Interviewer: The target is an HPF/RaiA family ribosome-associated protein from Solimonas: MLQPLQMTFRNLEPSPALETRIRKFAERIDRFYGAIVGCRVVVDRQNGGASPQGLYRASVDLRLPGASIASTRSRGGQHAHEDPYVAVRNAFDAITRLLESHARRQRRPASRRIAAA

The starting nanobody is: QVQLQESGGGLVAAGGSLRLSCAASGNSISGDSMGWYRQAPGKERELVASITTRGTTNYADSVKGRFTISRDNAKNTVYLAMASLKPEDTAVYYCAALRGYVVSGFVPDEGWIDYWGQGTQVTVSS

Computed backbone of the complex, before any changes:
């Protein structure tokens, strides 16, 4: 990635284990796609809900050449969970699906050219 | 909602010093990561300095050793002390806030900043 991975933790202190897990997910996506400009991961702890322990939400935002995608755009993508590792995994699963869909659209128009005209 | 207001800009001779202030209102910034950006005429806005909730600082190479970012959470204020100013430091300087603890530092992508100040002009004459 051109920019460093940004990790932001809201309403919780980051843990080394969770940071390491997030870095591994981000490295995997970076190796797979290859053209990612930047990646932002936010982990947010919801307090005061129905659960005394709280729920965790995670989001992944990617900057691509000329575009951006966010895991929160995924339909049915409810990322809140009692376990922050599950919330993070779900966010990365969602962004991976969106990234794959984006990559397919880019290859179809751009790889087929009549540019010699 | 946080509102940020910069002050302390102005005209200064090369080699001079200025201290910018960013007063926050609405909510406490004690839980936020703060930064200073600048934009010169005809250029993109660039990160100058950042400071995390725990006080960890980061600087652009062009200002390292000359600029110092600090925060006073009791006054809900962030500062940028600028020394040995050069004409190329001439720009509008913006205070920025990113809600939450930022582990990997501020990134240049301004689209991920949660709150911006209005900006204060700094002009360094040669």
């Amino acid at each position: 990635m051109l920019q460093p991975l940004q990790m932001t933790f809201r309403n919780l202190e980051p843990s080394p284990a969770l940071e390491t897990r997030i870095r591994k997910f981000a490295e995997r996506i970076d190796r797979f796609y290859g053209a990612i400009v930047g990646c932002r991961v936010v982990v947010d702890r919801q307090n005061g809900g129905a659960s005394p322990q709280g729920l965790y939400r995670a989001s992944v935002d990617l900057r691509l050449p000329g575009a951006s995608i966010a895991s929160t755009r995924s339909r049915g993508g409810q990322h809140a969970h009692e376990d922050p590792y599950v919330a993070v995994r779900n966010a990365f699963d969602a962004i991976t699906r969106l990234l794959e869909s984006h990559a397919r659209r880019q290859r179809r128009p751009a790889s087929r050219r009549i540019a010699a005209a | 909602q946080v509102q940020l207001q910069e002050s302390g800009g102005g005209l200064v001779a090369a080699g001079g010093s200025l201290r910018l202030s960013c007063a926050a209102s609405g909510n406490s910034i004690s839980g936020d990561s703060m930064g200073w950006y600048r934009q010169a005429p005809g250029k993109e806005r660039e990160l100058v300095a950042s400071i995390t909730t725990r006080g960890t600082t980061n600087y652009a190479d062009s200002v390292k050793g000359r600029f110092t970012i600090s925060r006073d959470n009791a006054k809900n204020t962030v500062y940028l002390a600028m020394a040995s100013l050069k004409p190329e430091d001439t720009a509008v300087y913006y205070c920025a806030a990113l809600r939450g603890y930022v582990v990997s530092g501020f990134v240049p992508d301004e689209g991920w900043i949660d709150y911006w100040g209005q900006g204060t002009q700094v002009t360094v004459s040669s």

Where do they meet?

Designer: Mostly where the binder's CDR3 loop lies along the target's strands at Gln6 to Arg10, Gly38 to Arg40 and Asp61 to Arg63. Binder Tyr101 and Val103 form backbone hydrogen bonds with target Phe9 and Met7, while binder Asp109 and Asp114 form salt bridges with target Arg63 and Arg10. Numbering is sequential along each chain, not an antibody scheme. All structures here are modelled, so every effect on binding is a prediction, not a measurement.

Interviewer: What does the binder mutation Gly111Tyr do, in CDR3?

Designer: Computed binding goes up. Glycine makes no steady contact, whereas tyrosine packs against target Arg63 and hydrogen-bonds to Ser68. Aromatic rings sit well against arginine, which probably helps. Binder Asp109 and Trp112 also gain hydrogen bonds to target Gln3. This candidate becomes the template, the best design so far, on which further mutations are made.

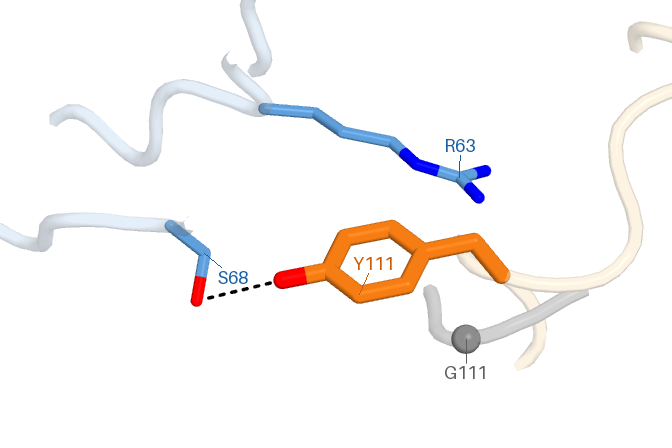
Gly111Tyr beside target Arg63 and Ser68, with the old side chain in gray, the new in orange and target residues in blue. These views use one predicted model apiece and draw its polar contacts as dashes; the text counts only contacts that most of the models share.

Interviewer: And Arg99Lys, also in CDR3?

Designer: It scores about level with the template, which stays. Lysine loses arginine's packing against target Arg10, but keeps both the backbone hydrogen bond and a positive charge near that residue. The packing seems to matter little.

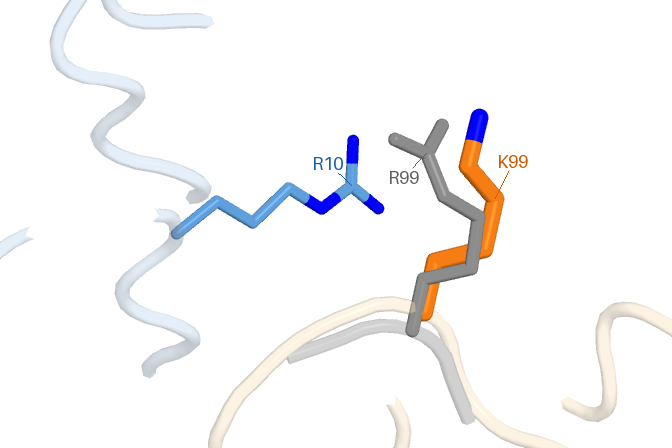
Arg99Lys with target Arg10.

Interviewer: What about Gly100His with Ser104Thr?

Designer: That candidate is a far poorer predicted binder, with no reliable placement on the target. In the template, Gly100 grazes target Thr8, Phe9 and Arg10, and Ser104 hydrogen-bonds to the backbone of target Leu5. Histidine may crowd the paired backbones, but I can't separate the two mutations.

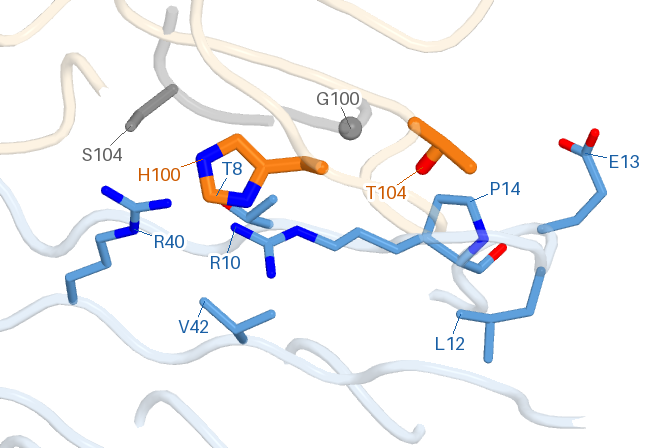
Gly100His and Ser104Thr laid onto the template's pose, near target Thr8, Arg10, Glu13 and Pro14.

Interviewer: How about Arg54Phe in CDR2, with Leu98Ile, Arg99Val and Val107Gln in CDR3?

Designer: The modelled interaction gets stronger. Position 54 trades a salt bridge with target Glu13 for packing on Pro14, a natural partner for a ring. Gln107 hydrogen-bonds to the backbone of target Pro4, where valine packed on Gln6. Val99 keeps the contacts with target Arg10 without the like charge, and position 98 remains marginal. Binder Trp112 loses its bond to target Gln3. No single mutation can take the credit, and all four enter the template.

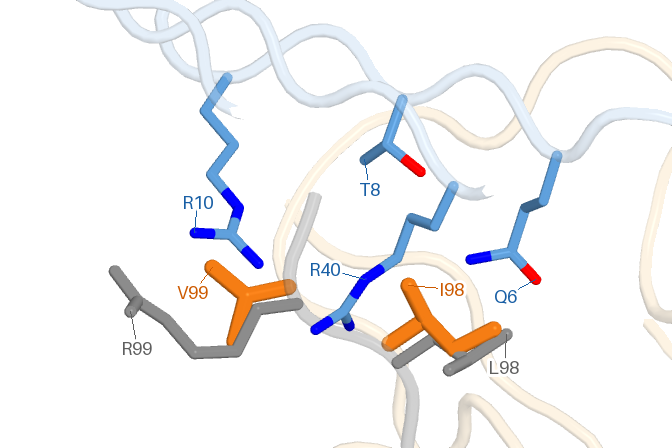
Arg99Val and Leu98Ile with target Gln6, Thr8, Arg10 and Arg40.

Interviewer: What happens with Gly100Tyr and Trp112Tyr?

Designer: Computed binding drops steeply, and the pose becomes uncertain. In the template, Trp112 spreads over target Gln6, Cys39, Arg40, Asp61 and Arg63. A smaller ring may cover that patch poorly, or tyrosine may not fit where Gly100 sits. Neither is kept.

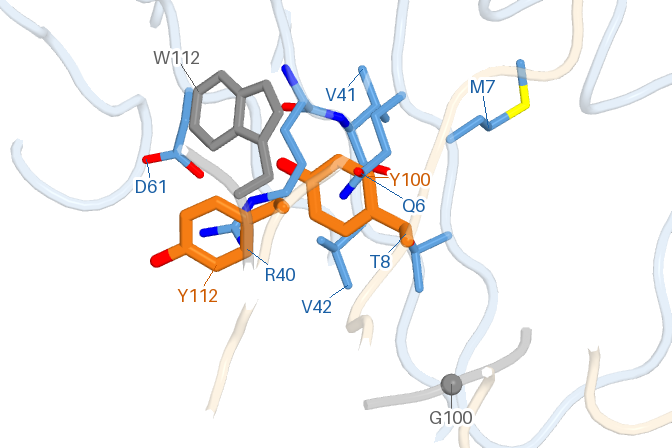
Trp112Tyr and Gly100Tyr laid onto the template's pose, near target Gln6, Thr8, Arg40 and Asp61.

Interviewer: And Ile98Ala together with Tyr111Lys?

Designer: The pair scores far below the template, without a trustworthy pose. Ile98 only brushes target Gln6 and Thr8, whereas Tyr111 rests on Arg63. Lysine would replace that ring with a positive charge beside another, a plausible cause, though alanine could contribute.

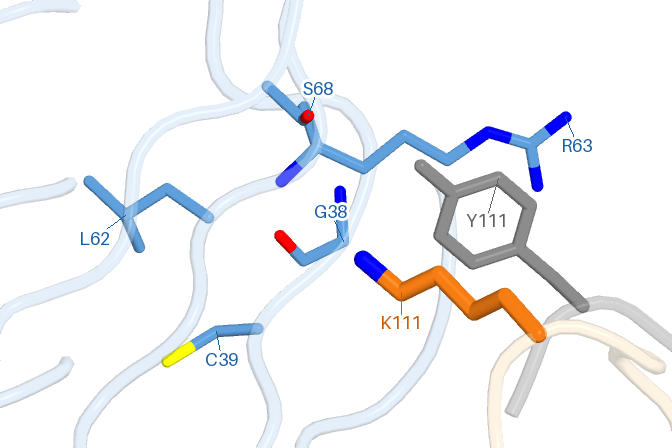
Tyr111Lys laid onto the template's pose, near target Leu62, Arg63 and Ser68.

Interviewer: Take Thr56Arg in CDR2, plus Val99Arg, Gln107Trp and Tyr111Arg.

Designer: This candidate is predicted to bind far more weakly, so the template stands. Position 56 has no steady contact either way. Trp107 gives up the bond to target Pro4 and finds no lasting replacement, and binder Trp112 slips off target Gln6. Arg99 and Arg111 still pack on target Arg10 and Arg63, respectively, but each puts like charges together. The blame can't be assigned from this candidate alone.

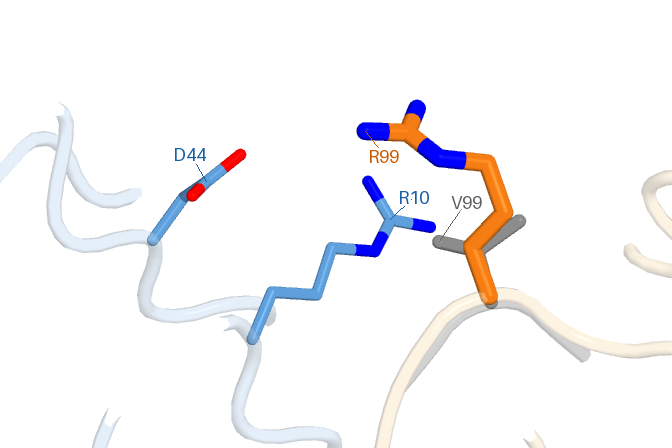
Val99Arg with target Arg10 and Asp44.

Interviewer: What about Ile98Asn with Val99Arg?

Designer: It is a better predicted binder and becomes the template. The contacts don't explain why. Asn98 lightly touches target Gln6 and Arg40, much as isoleucine touched Gln6 and Thr8. Arg99 keeps valine's backbone bond and packing with target Arg10 while restoring the like charge, so that charge is apparently tolerable here.

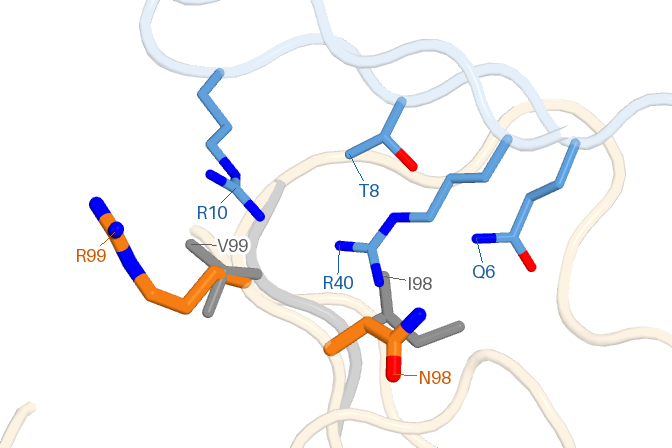
Val99Arg and Ile98Asn with target Gln6, Thr8, Arg10 and Arg40.

Interviewer: And Tyr111Arg by itself?

Designer: The modelled interaction gets much weaker. Arginine packs on target Arg63 as tyrosine does, but brings a positive charge close to it. Binder Gln107 also loses its bond to target Pro4, and binder Asp109 lets go of target Gln3. Repulsion may be shifting this stretch of the loop, which would fit the earlier lysine and arginine candidates at 111. Tyrosine stays.

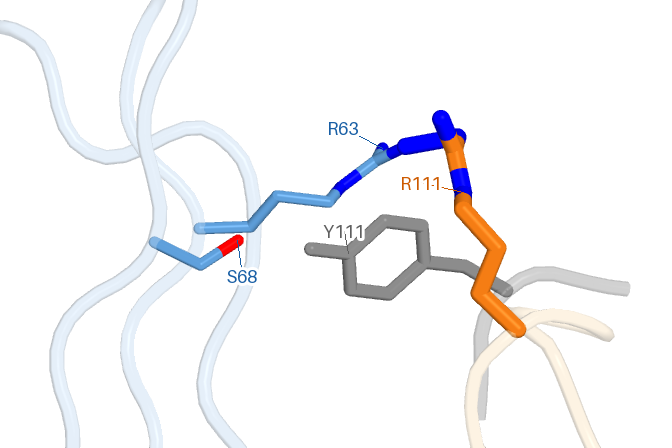
Tyr111Arg with target Arg63 and Ser68.

Interviewer: How do Asp109Tyr and Trp112Asp fare?

Designer: They score far below the template, and no dependable pose emerges. Asp109 normally contacts target Gln3 and forms the salt bridge with Arg63, while Trp112 covers a broad patch and makes a backbone hydrogen bond with target Arg40. An aspartate near the target's arginines presumably can't compensate for removing both.

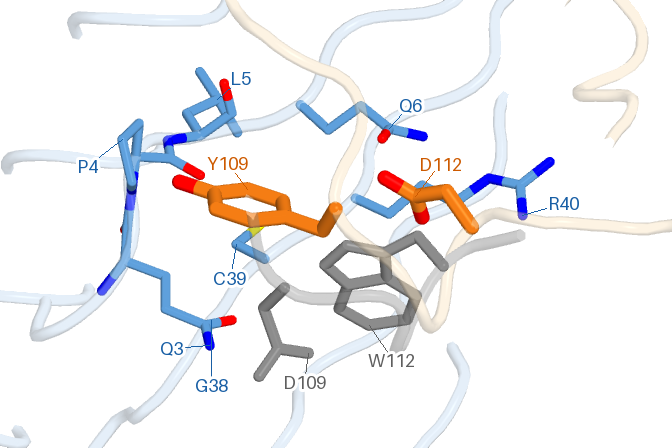
Trp112Asp and Asp109Tyr laid onto the template's pose, near target Gln3, Gln6, Cys39 and Arg40.

Interviewer: Consider Phe54Arg, Thr56Gly, Asn98Ala and Val102Met.

Designer: Computed binding goes down sharply. Phe54's packing on target Pro14 and Val102's on target Gln6 both fade to glancing contact. Ala98 loses asparagine's light touch, position 56 still has no steady partner, and binder Gln107 loses its bond to target Pro4. Several small losses may add up, and the template is unchanged.

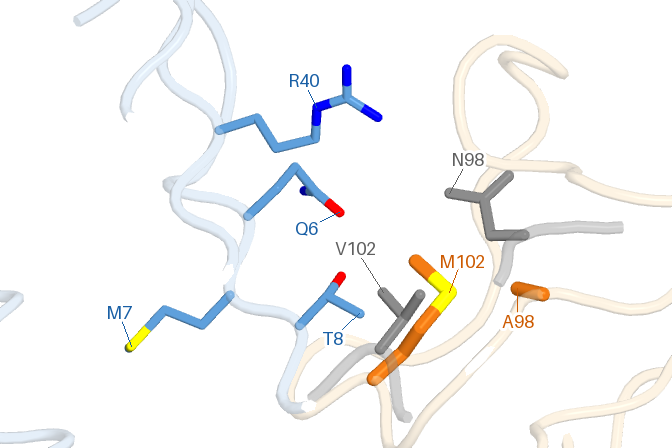
Val102Met and Asn98Ala with target Gln6, Met7, Thr8 and Arg40.

Interviewer: What of Asn98Ala with Trp112Phe?

Designer: That is a much poorer predicted binder, and its position on the target is unresolved. Asn98 has little direct contact to lose, so I suspect the smaller ring at 112, over target Gly38 to Arg40. But every candidate with Ala98 has also scored far lower, so either could be responsible.

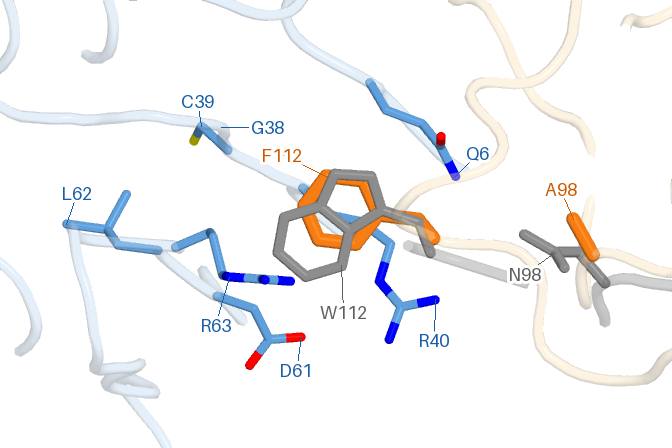
Trp112Phe and Asn98Ala laid onto the template's pose, near target Gln6, Gly38, Arg40, Asp61 and Arg63.

Interviewer: And Val103Ile, in CDR3?

Designer: It is predicted to bind much more weakly. Isoleucine keeps valine's backbone bond to target Met7 and its packing on Met7, Phe9 and Glu19. It also reaches target Pro14, while binder Phe54 loses its packing there. The extra carbon may displace that ring, though the contacts hardly account for so large a drop. Valine stays.

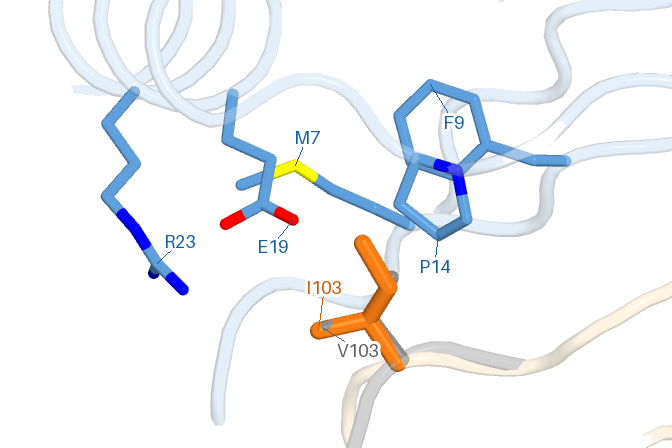
Val103Ile with target Met7, Phe9, Pro14, Glu19 and Arg23.

Interviewer: What does Tyr111Ile do alongside Trp112Phe?

Designer: The candidate scores far below the template. Ile111 only skims target Arg63 and its surroundings, where tyrosine packed. Phe112 still lies on target Gly38 to Arg40 and Arg63, but loses Gln6, Asp61 and the backbone bond to Arg40. Binder Gln107 gains packing on target Gln6, while binder Phe54 leaves target Pro14. Reduced aromatic coverage is a likely cause.

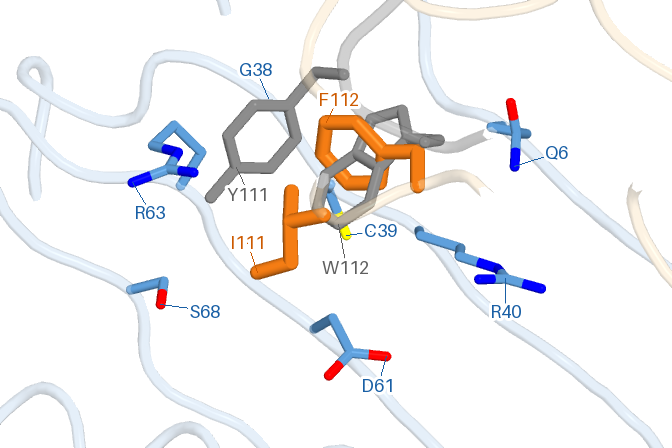
Trp112Phe and Tyr111Ile with target Gln6, Arg40, Asp61, Arg63 and Ser68.

Interviewer: And Gln107Ser?

Designer: Computed binding goes down. Glutamine hydrogen-bonds to the backbone of target Pro4, whereas serine, probably too short to reach, only grazes Gln6. Binder Trp112 regains a hydrogen bond to target Gln3, apparently without making up the difference. Glutamine stays.

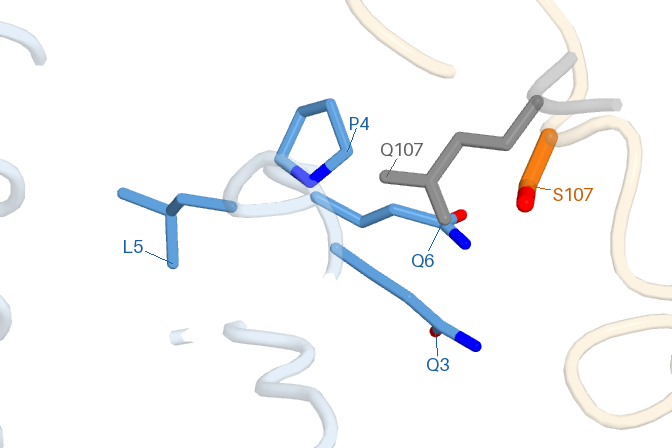
Gln107Ser with target Gln3, Pro4, Leu5 and Gln6.

Interviewer: Which design comes out best overall?

Designer: The template carrying Arg54Phe, Leu98Asn, Val107Gln and Gly111Tyr relative to the start. It is predicted to bind far more tightly than the starting nanobody, and its interface is modelled with confidence.

Its sequence is: QVQLQESGGGLVAAGGSLRLSCAASGNSISGDSMGWYRQAPGKERELVASITTFGTTNYADSVKGRFTISRDNAKNTVYLAMASLKPEDTAVYYCAANRGYVVSGFQPDEYWIDYWGQGTQVTVSS

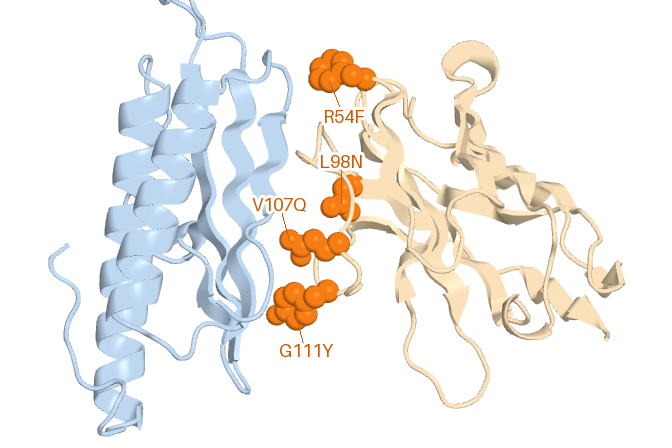
The whole final complex, with the target pale blue, the binder pale orange and side chains that differ from the start as orange spheres.

Interviewer: So what does this target want from a binder?

Designer: The predictions favor a CDR3 that pairs its backbone with the target's strand, through binder positions 99, 101 and 103 against target Arg10, Phe9 and Met7. Position 99 tolerates arginine, lysine or valine, but 103 prefers valine even to isoleucine.

They also favor aromatic and acidic side chains on the target's arginine-rich face: Tyr111 on Arg63, Trp112 across Arg40, Asp61 and Arg63, Asp109 paired with Arg63, and Asp114 with Arg10 and Arg40. At the edges, binder Gln107 reaches the backbone of target Pro4, and binder Phe54 rests on target Pro14, although Phe54 is never tested alone.

The clearest things to avoid are positive charge at 111, extra bulk at 103 and a short side chain at 107. Shrinking Trp112, enlarging Gly100 and putting alanine at 98 also go with much weaker predicted binding, but only in combination with other mutations, so those cautions are less certain.